User: A tyrosine on one of the target's strands lies amid the site this nanobody is designed to cover. The target is a thioredoxin-like fold domain-containing protein from a Sphingomonadales bacterium.

Target sequence: MPIESPKQKLYIELITGSSCPACVTIKERLKTIIDELNPEQINFQEIDVLEEIDYAVELGVINTPAIVLNGKLAFSAVPSLKKLRNTLQDYLK

Starting nanobody: QVQLVESGGGLVQAGGSLRLSCAVSGRSVSRLTVGWFRQAPGKEREFVAGIVWKLGSSYVADSAKGRFTISRDNAKNSVYLQMDSLKPEDTALYYCAALYGFIDPSLIRPEDMKYWGQGTQVTVSS

The predicted pose of the binder on its target:
């Protein structure tokens, strides 16, 4: 079975905390936008900040939720739906 | 603090093979994206291959596609570059480098990398 790698152009890491209602909302928005755009080209990972504190610090994360795109901190607060969609589209171009 | 140590370089005849190793130490090693780069005399450092450690997603530069393979060994905290069908133009100082993050390995460039090894020489004779 041929598995082609890499086939993904965008790696999204959502950095979350344990008691974080905004994290639920942004996760659902991200999944919806991913399905609208191109799920075959997007890898989505959720990272628990408490389990990965050193990693989160290396990514520049200060607060949760945070969205990291291709290894760079893109949003330190919940962005508008329009801003989020446009940003993700730009990474897929 | 991530430290990278390359090994496995040497002199080999054209058509031969070498396996380079990059021993990685530090915290959260599996969260790294690791790349192999090379620099021939008088040339700029260029990308050879990259891997997103945790995911295993990898990419090999067009100049080496079909001849080189990148892989990692979680038990040994090591990344490997298997180099087959070597050509004299593959002669260079080979470096491993890394940064934290899940990054499309086809997009990493030398200026993006945060941690570098000291390099290992590969010399391919005709």
């Amino acid at each position: 079975m041929p598995i082609e790698s890499p086939k993904q152009k965008l790696y999204i890491e959502l950095i979350t905390g344990s008691s974080c209602p905004a994290c639920v909302t942004i996760k659902e928005r991200l999944k919806t936008i991913i399905d609208e755009l191109n799920p075959e080209q997007i890898n989505f990972q959720e990272i628990d900040v408490l389990e990965e504190i050193d990693y989160a610090v290396e990514l520049g994360v200060i607060n949760t939720p945070a969205i990291v795109l291709n290894g760079k901190l893109a949003f330190s607060a919940v962005p508008s739906l329009k801003k989020l969609r446009n940003t993700l589209q730009d990474y897929l171009k | 603090q991530v430290q990278l140590v390359e090994s496995g370089g040497g002199l080999v005849q054209a058509g031969g093979s070498l396996r380079l190793s990059c021993a990685v130490s530090g915290r959260s090693v599996s969260r790294l994206t690791v790349g192999w780069f090379r620099q021939a005399p008088g040339k700029e450092r260029e990308f050879v291959a990259g891997i997103v450690w945790k995911l295993g997603s990898s990419y090999v530069a067009d100049s080496a596609k079909g001849r080189f393979t990148i892989s990692r060994d979680n038990a040994k905290n090591s990344v490997y570059l298997q180099m087959d069908s070597l050509k004299p133009e593959d002669t260079a100082l080979y470096y491993c480098a890394a940064l934290y993050g899940f990054i499309d390995p086809s997009l990493i460039r030398p200026e993006d990398m945060k941690y570098w090894g000291q390099g290992t020489q590969v010399t391919v004779s005709s």

How do they meet?

Reply: That tyrosine, the target's Y11, touches the binder's CDR2 and CDR3 loops, while CDR1 reaches an acidic patch around the target's Y55. Numbering is sequential along each chain, with no antibody scheme. All structures and binding effects here are computed estimates, untested by experiment. Each mutant is compared with the parent sequence, the best design up to that point.

User: Does binding rise after S28R+D104I?

Reply: No, it is predicted to fall. In CDR1, S28 grazes the target's E52 and Y55; in CDR3, D104 rests against its K9 and Y11. The mutant has no reliable modelled placement, so its contacts are unknown, and either mutation could be responsible.

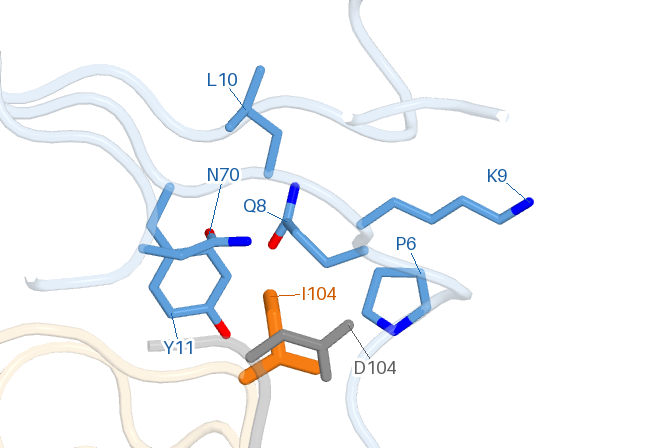
D104I near the target's K9, Y11 and N70, with the old side chain gray, the new one orange and target residues blue. Here and below, any dashes link polar atoms that lie close in one sampled model; only those that persist from model to model count as bonds in the text.

User: What affinity change is expected for G101T?

Reply: A predicted decrease. G101 in CDR3 lightly touches the target's E13, Y55, L59 and G71. With threonine, the binding arrangement becomes uncertain, perhaps because a branched side chain needs more room than glycine.

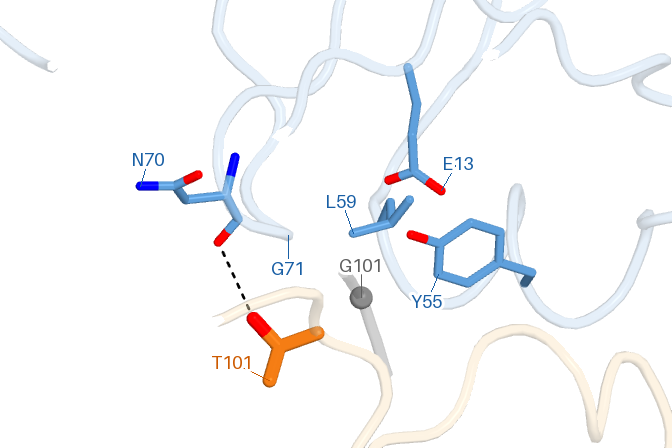
G101T beside the target's E13, Y55, L59 and G71.

User: Does S58T+F102Y weaken or strengthen binding?

Reply: It weakens predicted binding. S58 in CDR2 has no lasting target contact, whereas F102 in CDR3 lies against the target's Y11, E13 and Q45 and hydrogen-bonds to E13 through its backbone. No dependable complex emerges. The added hydroxyl may fit poorly, but F102Y isn't tested alone.

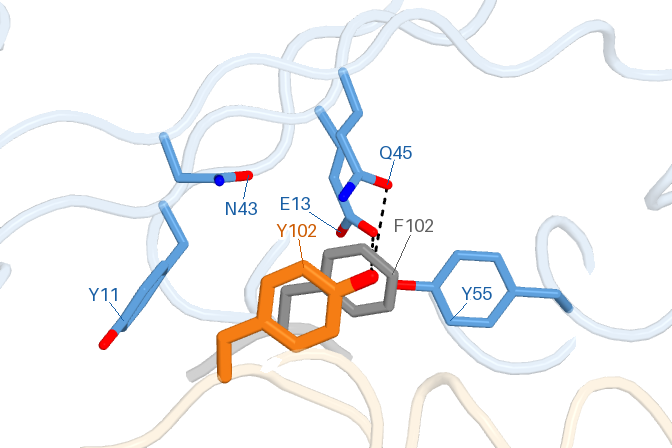
F102Y among the target's Y11, E13 and Q45.

User: How does G101F affect recognition of the target?

Reply: Predicted recognition suffers. Glycine's light contacts give way to an unresolved binding mode. A phenyl ring could in principle nestle against the target's Y55 and L59, but it may be too bulky here.

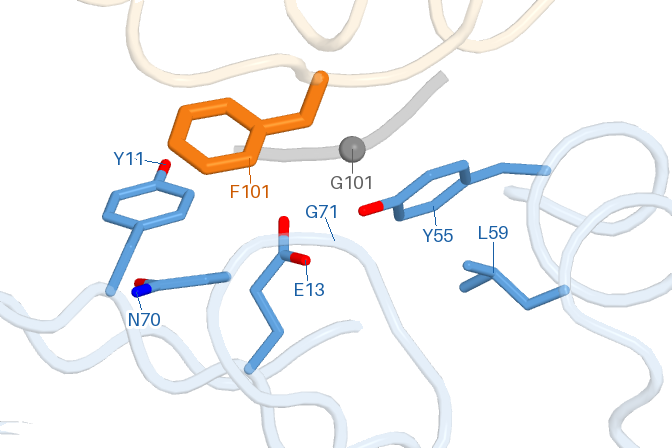
G101F near the target's E13, Y55, L59 and G71.

User: Does D104N raise, lower or preserve binding?

Reply: It raises predicted binding greatly. Asparagine keeps aspartate's contacts with the target's K9 and Y11, adds a hydrogen bond to the K9 backbone, and bonds to N70 through its own backbone. The neutral amide can donate hydrogen bonds, which a charged carboxylate cannot, and that probably suits this spot. D104N joins the parent sequence.

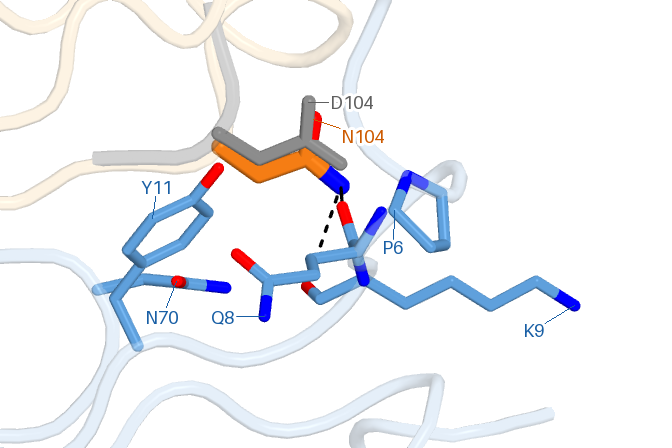
D104N beside the target's K9, Y11 and N70.

User: Does R31Q make a better or a worse binder?

Reply: A worse one, by prediction. R31 in CDR1 forms a salt bridge with the target's E52 and leans on Y55. Glutamine keeps the Y55 contact but offers E52 a neutral hydrogen bond. The binder's S28 also gains a bond to E52, apparently without making up the difference.

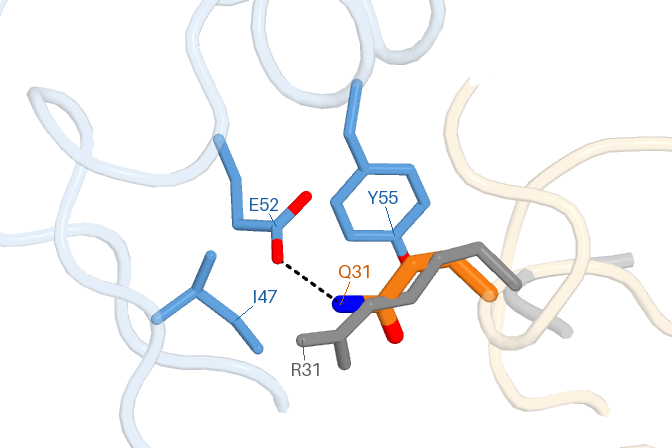
R31Q with the target's I47, E52 and Y55.

User: Does binding rise after R31K?

Reply: Yes, the prediction is that it rises. Lysine retains both the salt bridge to the target's E52 and the contact with Y55, while the binder's R27 loses some packing against the target's D54. These contacts don't explain the gain. R31K is carried forward.

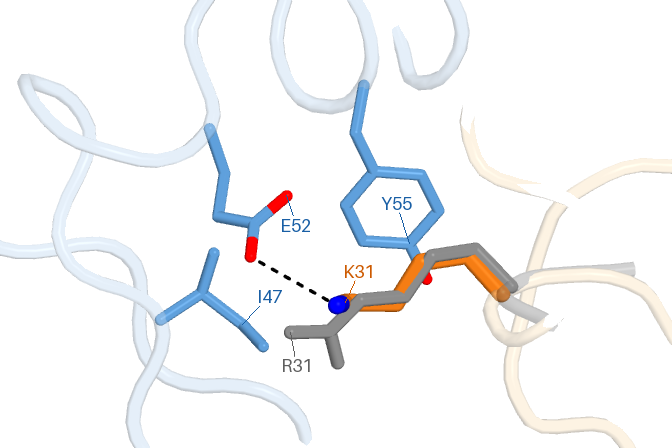
R31K with the target's I47, E52 and Y55.

User: What affinity change is expected for K31E+N104S?

Reply: A large predicted decrease, with no trustworthy placement on the target. Glutamate would put a negative charge where lysine pairs with the target's E52, and serine may be too short to reach the K9 backbone as asparagine does. Their effects can't be separated.

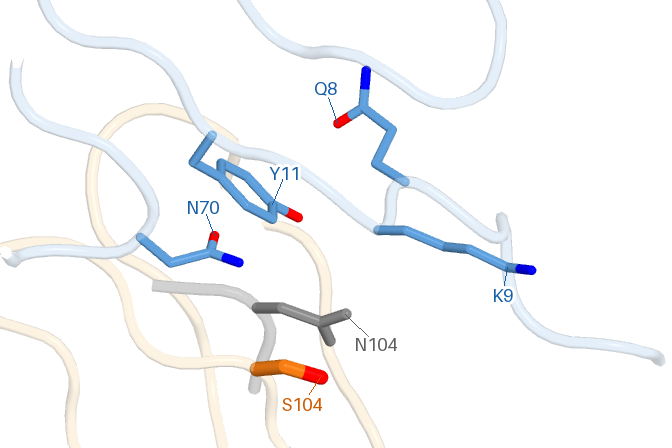
N104S near the target's K9, Y11 and N70, with the mutant laid onto the parent sequence's pose.

User: Does Y100A+G101P weaken or strengthen binding?

Reply: It sharply weakens modelled binding and leaves the complex ill-defined. Alanine removes the CDR3 ring that rests on the target's Y55 and E58, while proline restricts the backbone next door. Either could unsettle the loop.

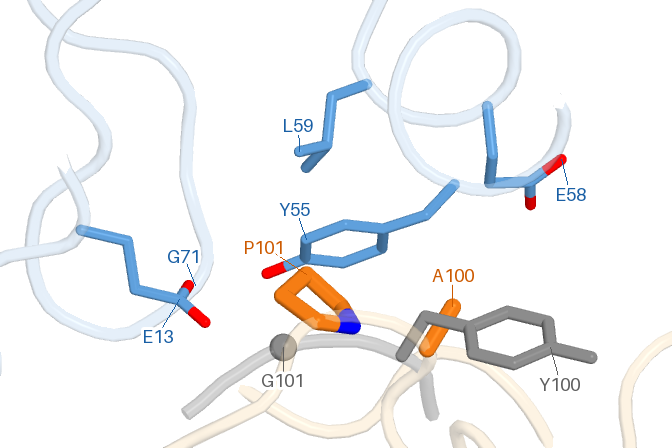
Y100A+G101P near the target's Y55, E58, L59 and G71.

User: How does Y100L affect recognition?

Reply: Recognition is predicted to suffer badly, and no convincing arrangement appears. Leucine is hydrophobic but lacks tyrosine's flat ring and hydroxyl, so hydrophobicity alone seems insufficient against the target's helix at Y55 and E58.

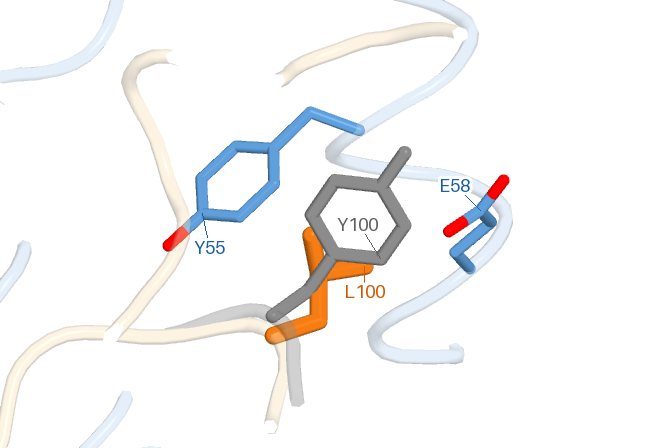
Y100L facing the target's Y55 and E58.

User: Does K31Y+V52I raise, lower or preserve binding?

Reply: It raises computed binding. Y31 trades the salt bridge for a hydrogen bond to the target's E52 and lies against both E52 and Y55. In CDR2, I52 touches the target's Y11 as valine does, and the binder's F102 gains a backbone-to-backbone hydrogen bond with G71. Position 31 evidently needn't be charged, though neither mutation can take sole credit. Both enter the parent sequence.

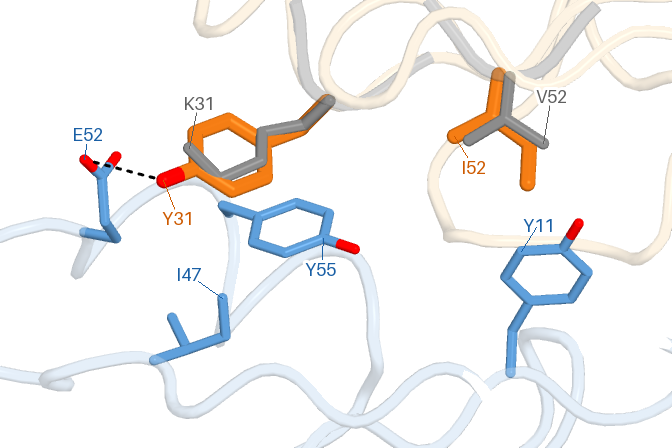
K31Y+V52I with the target's Y11, E52 and Y55.

User: Does G101R+F102V make a better or a worse binder?

Reply: A much worse one in the predictions. R101 forms a salt bridge with the target's E58, hydrogen-bonds to the E58 and G71 backbones, and touches L59. But V102 lacks phenylalanine's Q45 contact and backbone bond to E13. The binder's Y31 also loses its bond to E52, and I103 its contact with G71. The new bonds seem to come at the expense of the surrounding fit, with either mutation possibly to blame.

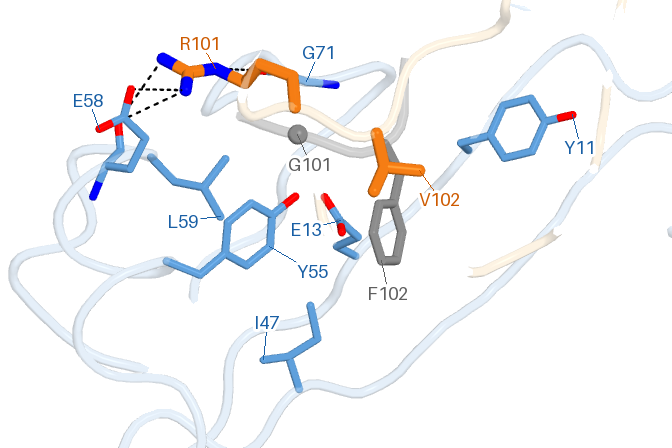
G101R+F102V among the target's Y11, E13, E58, L59 and G71.

User: Does binding rise after S57E?

Reply: No, predicted binding stays about flat. S57 in CDR2 touches the target's Y11. Glutamate keeps that contact and adds a hydrogen bond to Y11 and a salt bridge with K9, but the binder's N104 stops packing against K9. The changes may cancel, and the parent sequence keeps serine.

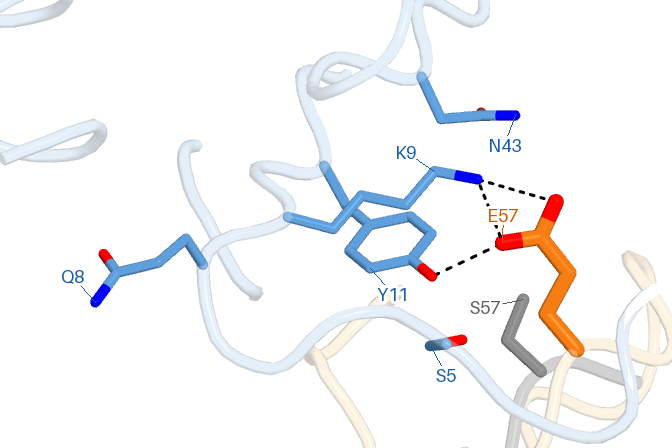
S57E near the target's K9 and Y11.

User: What affinity change is expected for G101P+Y115F?

Reply: A steep predicted decrease, with the binder's position left uncertain. Y115 in CDR3 only brushes the target's E58, and phenylalanine removes its hydroxyl. Given the other results at 101, proline is the likelier cause, though it isn't isolated.

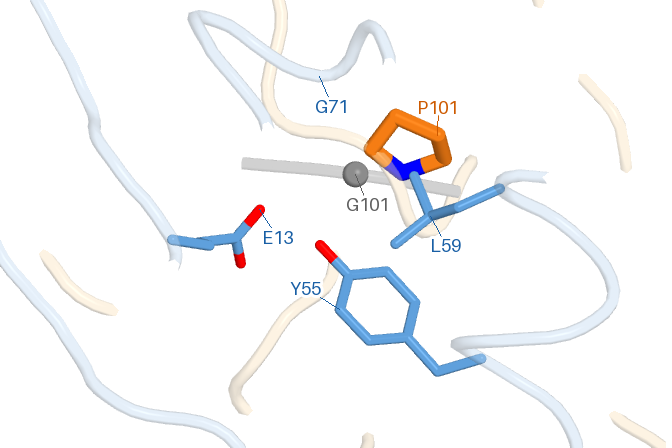
G101P beside the target's E13, Y55, L59 and G71.

User: Does G101F weaken or strengthen binding in the current parent sequence?

Reply: It greatly weakens predicted binding, again without a credible complex. The mutations adopted since its earlier test apparently make no room for a ring where glycine skims the target's Y55 and L59.

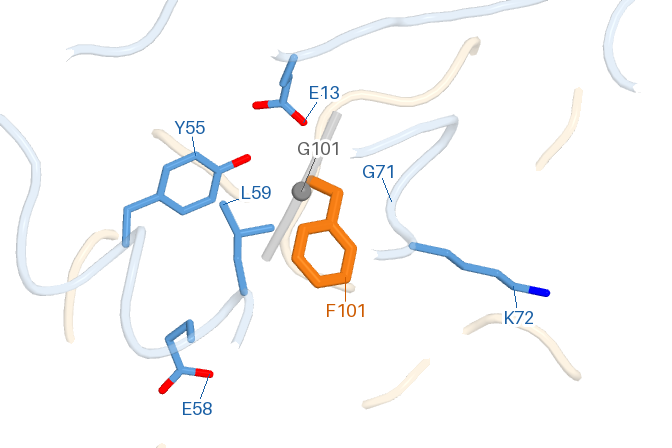
G101F among the target's E13, Y55, E58, L59 and G71.

User: How does Y100A alone affect recognition?

Reply: Modelled recognition suffers severely. Alanine still touches the target's Y55 and E58, but with far less surface to offer. The binder's R27 shifts its salt bridge from D54 to E58, Y115 gains a hydrogen bond to E58, and S57 leaves Y11. This rearrangement suggests the tyrosine helps seat the whole binder.

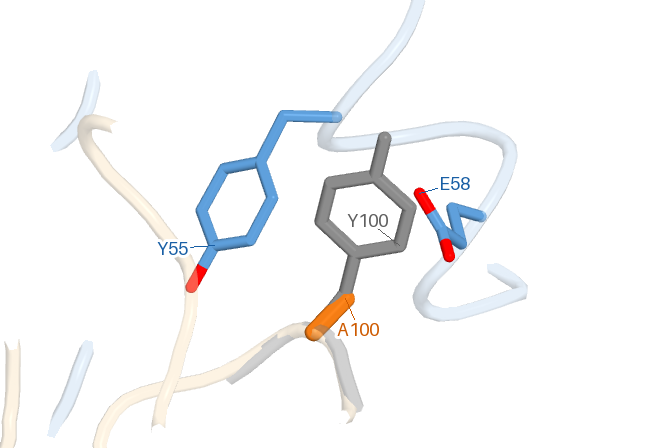
Y100A facing the target's Y55 and E58.

User: Does G101D raise, lower or preserve binding?

Reply: It lowers predicted binding substantially, and the mutant can't be placed reliably. Aspartate would bring a negative charge near the target's E13. Since neutral replacements also fare poorly, though, the shared cause is more plausibly crowding or the loss of glycine's backbone freedom.

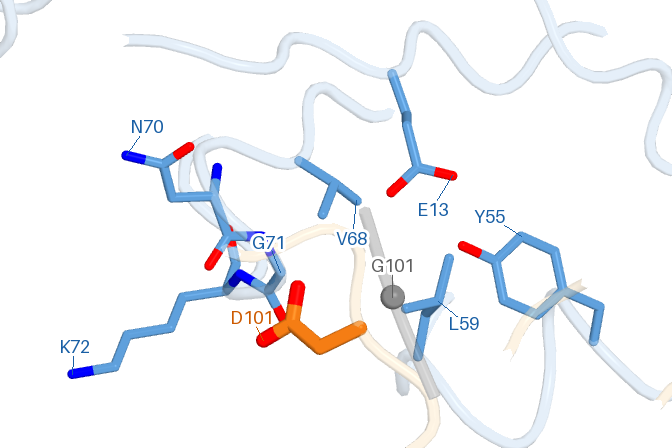
G101D near the target's E13, Y55, L59 and G71, with the mutant laid onto the parent sequence's pose.

User: Does L55G make a better or a worse binder?

Reply: A worse one, as modelled. The binder's L55 in CDR2 covers the target's Y11 and Q45, while glycine makes no stable contact. The binder's Y59 and N104 pick up the target's P6, but S57 leaves Y11, F102 loses its bond to E13, and I103 leaves G71. Leucine probably steadies the binder on these strands.

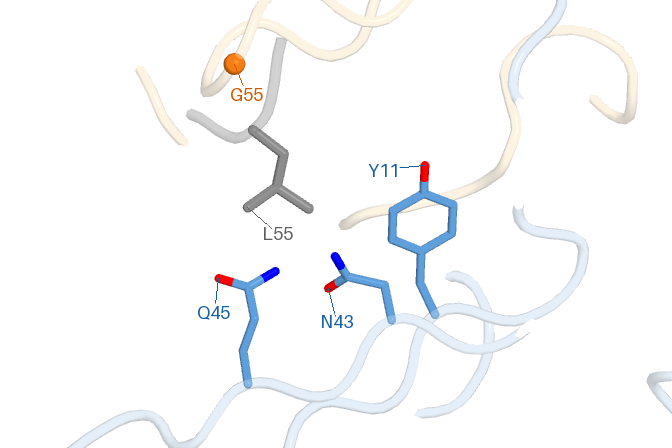
L55G near the target's Y11, N43 and Q45.

User: Does binding rise after R27H?

Reply: Yes, it is expected to rise. R27 in CDR1 forms a salt bridge with the target's D54. Histidine gives that up, settles against both D54 and E58, and hydrogen-bonds to E58. The compact ring may fit this helix better than the long, flexible arginine. R27H is kept.

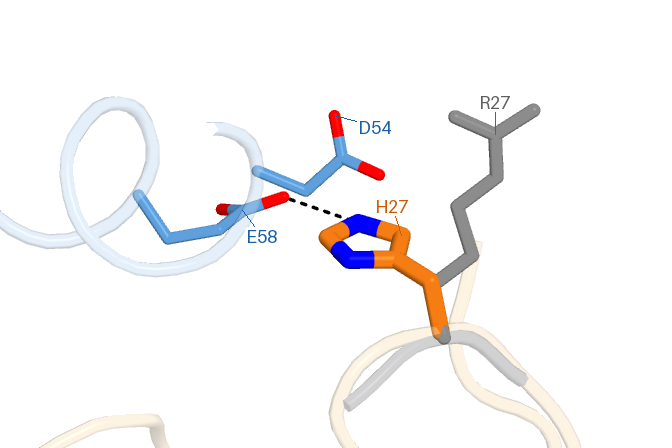
R27H beside the target's D54 and E58.

User: Which design comes out best overall?

Reply: The one carrying R27H+R31Y+V52I+D104N. It is predicted to bind far better than the start, with a confidently modelled interface.

Final sequence: QVQLVESGGGLVQAGGSLRLSCAVSGHSVSYLTVGWFRQAPGKEREFVAGIIWKLGSSYVADSAKGRFTISRDNAKNSVYLQMDSLKPEDTALYYCAALYGFINPSLIRPEDMKYWGQGTQVTVSS

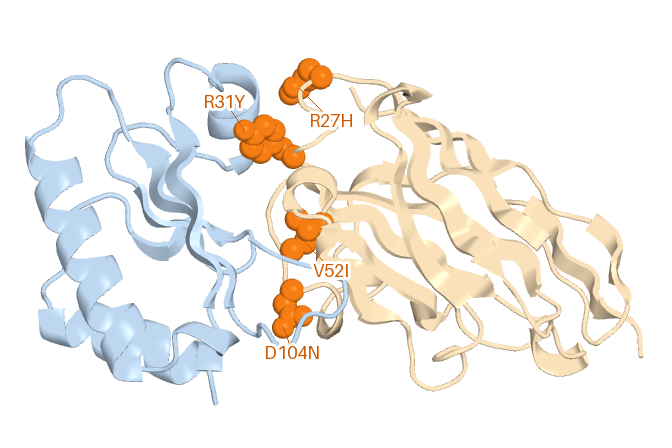
The whole final complex, with the target pale blue, the binder pale orange and side chains that differ from the start as orange spheres.

User: What does this target want from a binder?

Reply: The predictions favor a CDR3 with tyrosine at 100 against the target's Y55 and E58, glycine at 101, and a neutral amide at 104 bonding to the K9 backbone, the change with the largest gain. Around the target's Y11, they favor hydrophobic cover from the binder's I52, L55, F102 and P105, with I103 against N70 and G71, although of these only L55 is tested alone. On the acidic patch, they favor rings that both pack and hydrogen-bond: histidine at 27 and, with its credit shared with I52, tyrosine at 31.

They argue against replacing G101, shrinking Y100 or L55, and putting glutamine at 31. Nor do they reward salt bridges for their own sake: on this target, a close fit with well-placed hydrogen bonds appears to matter more.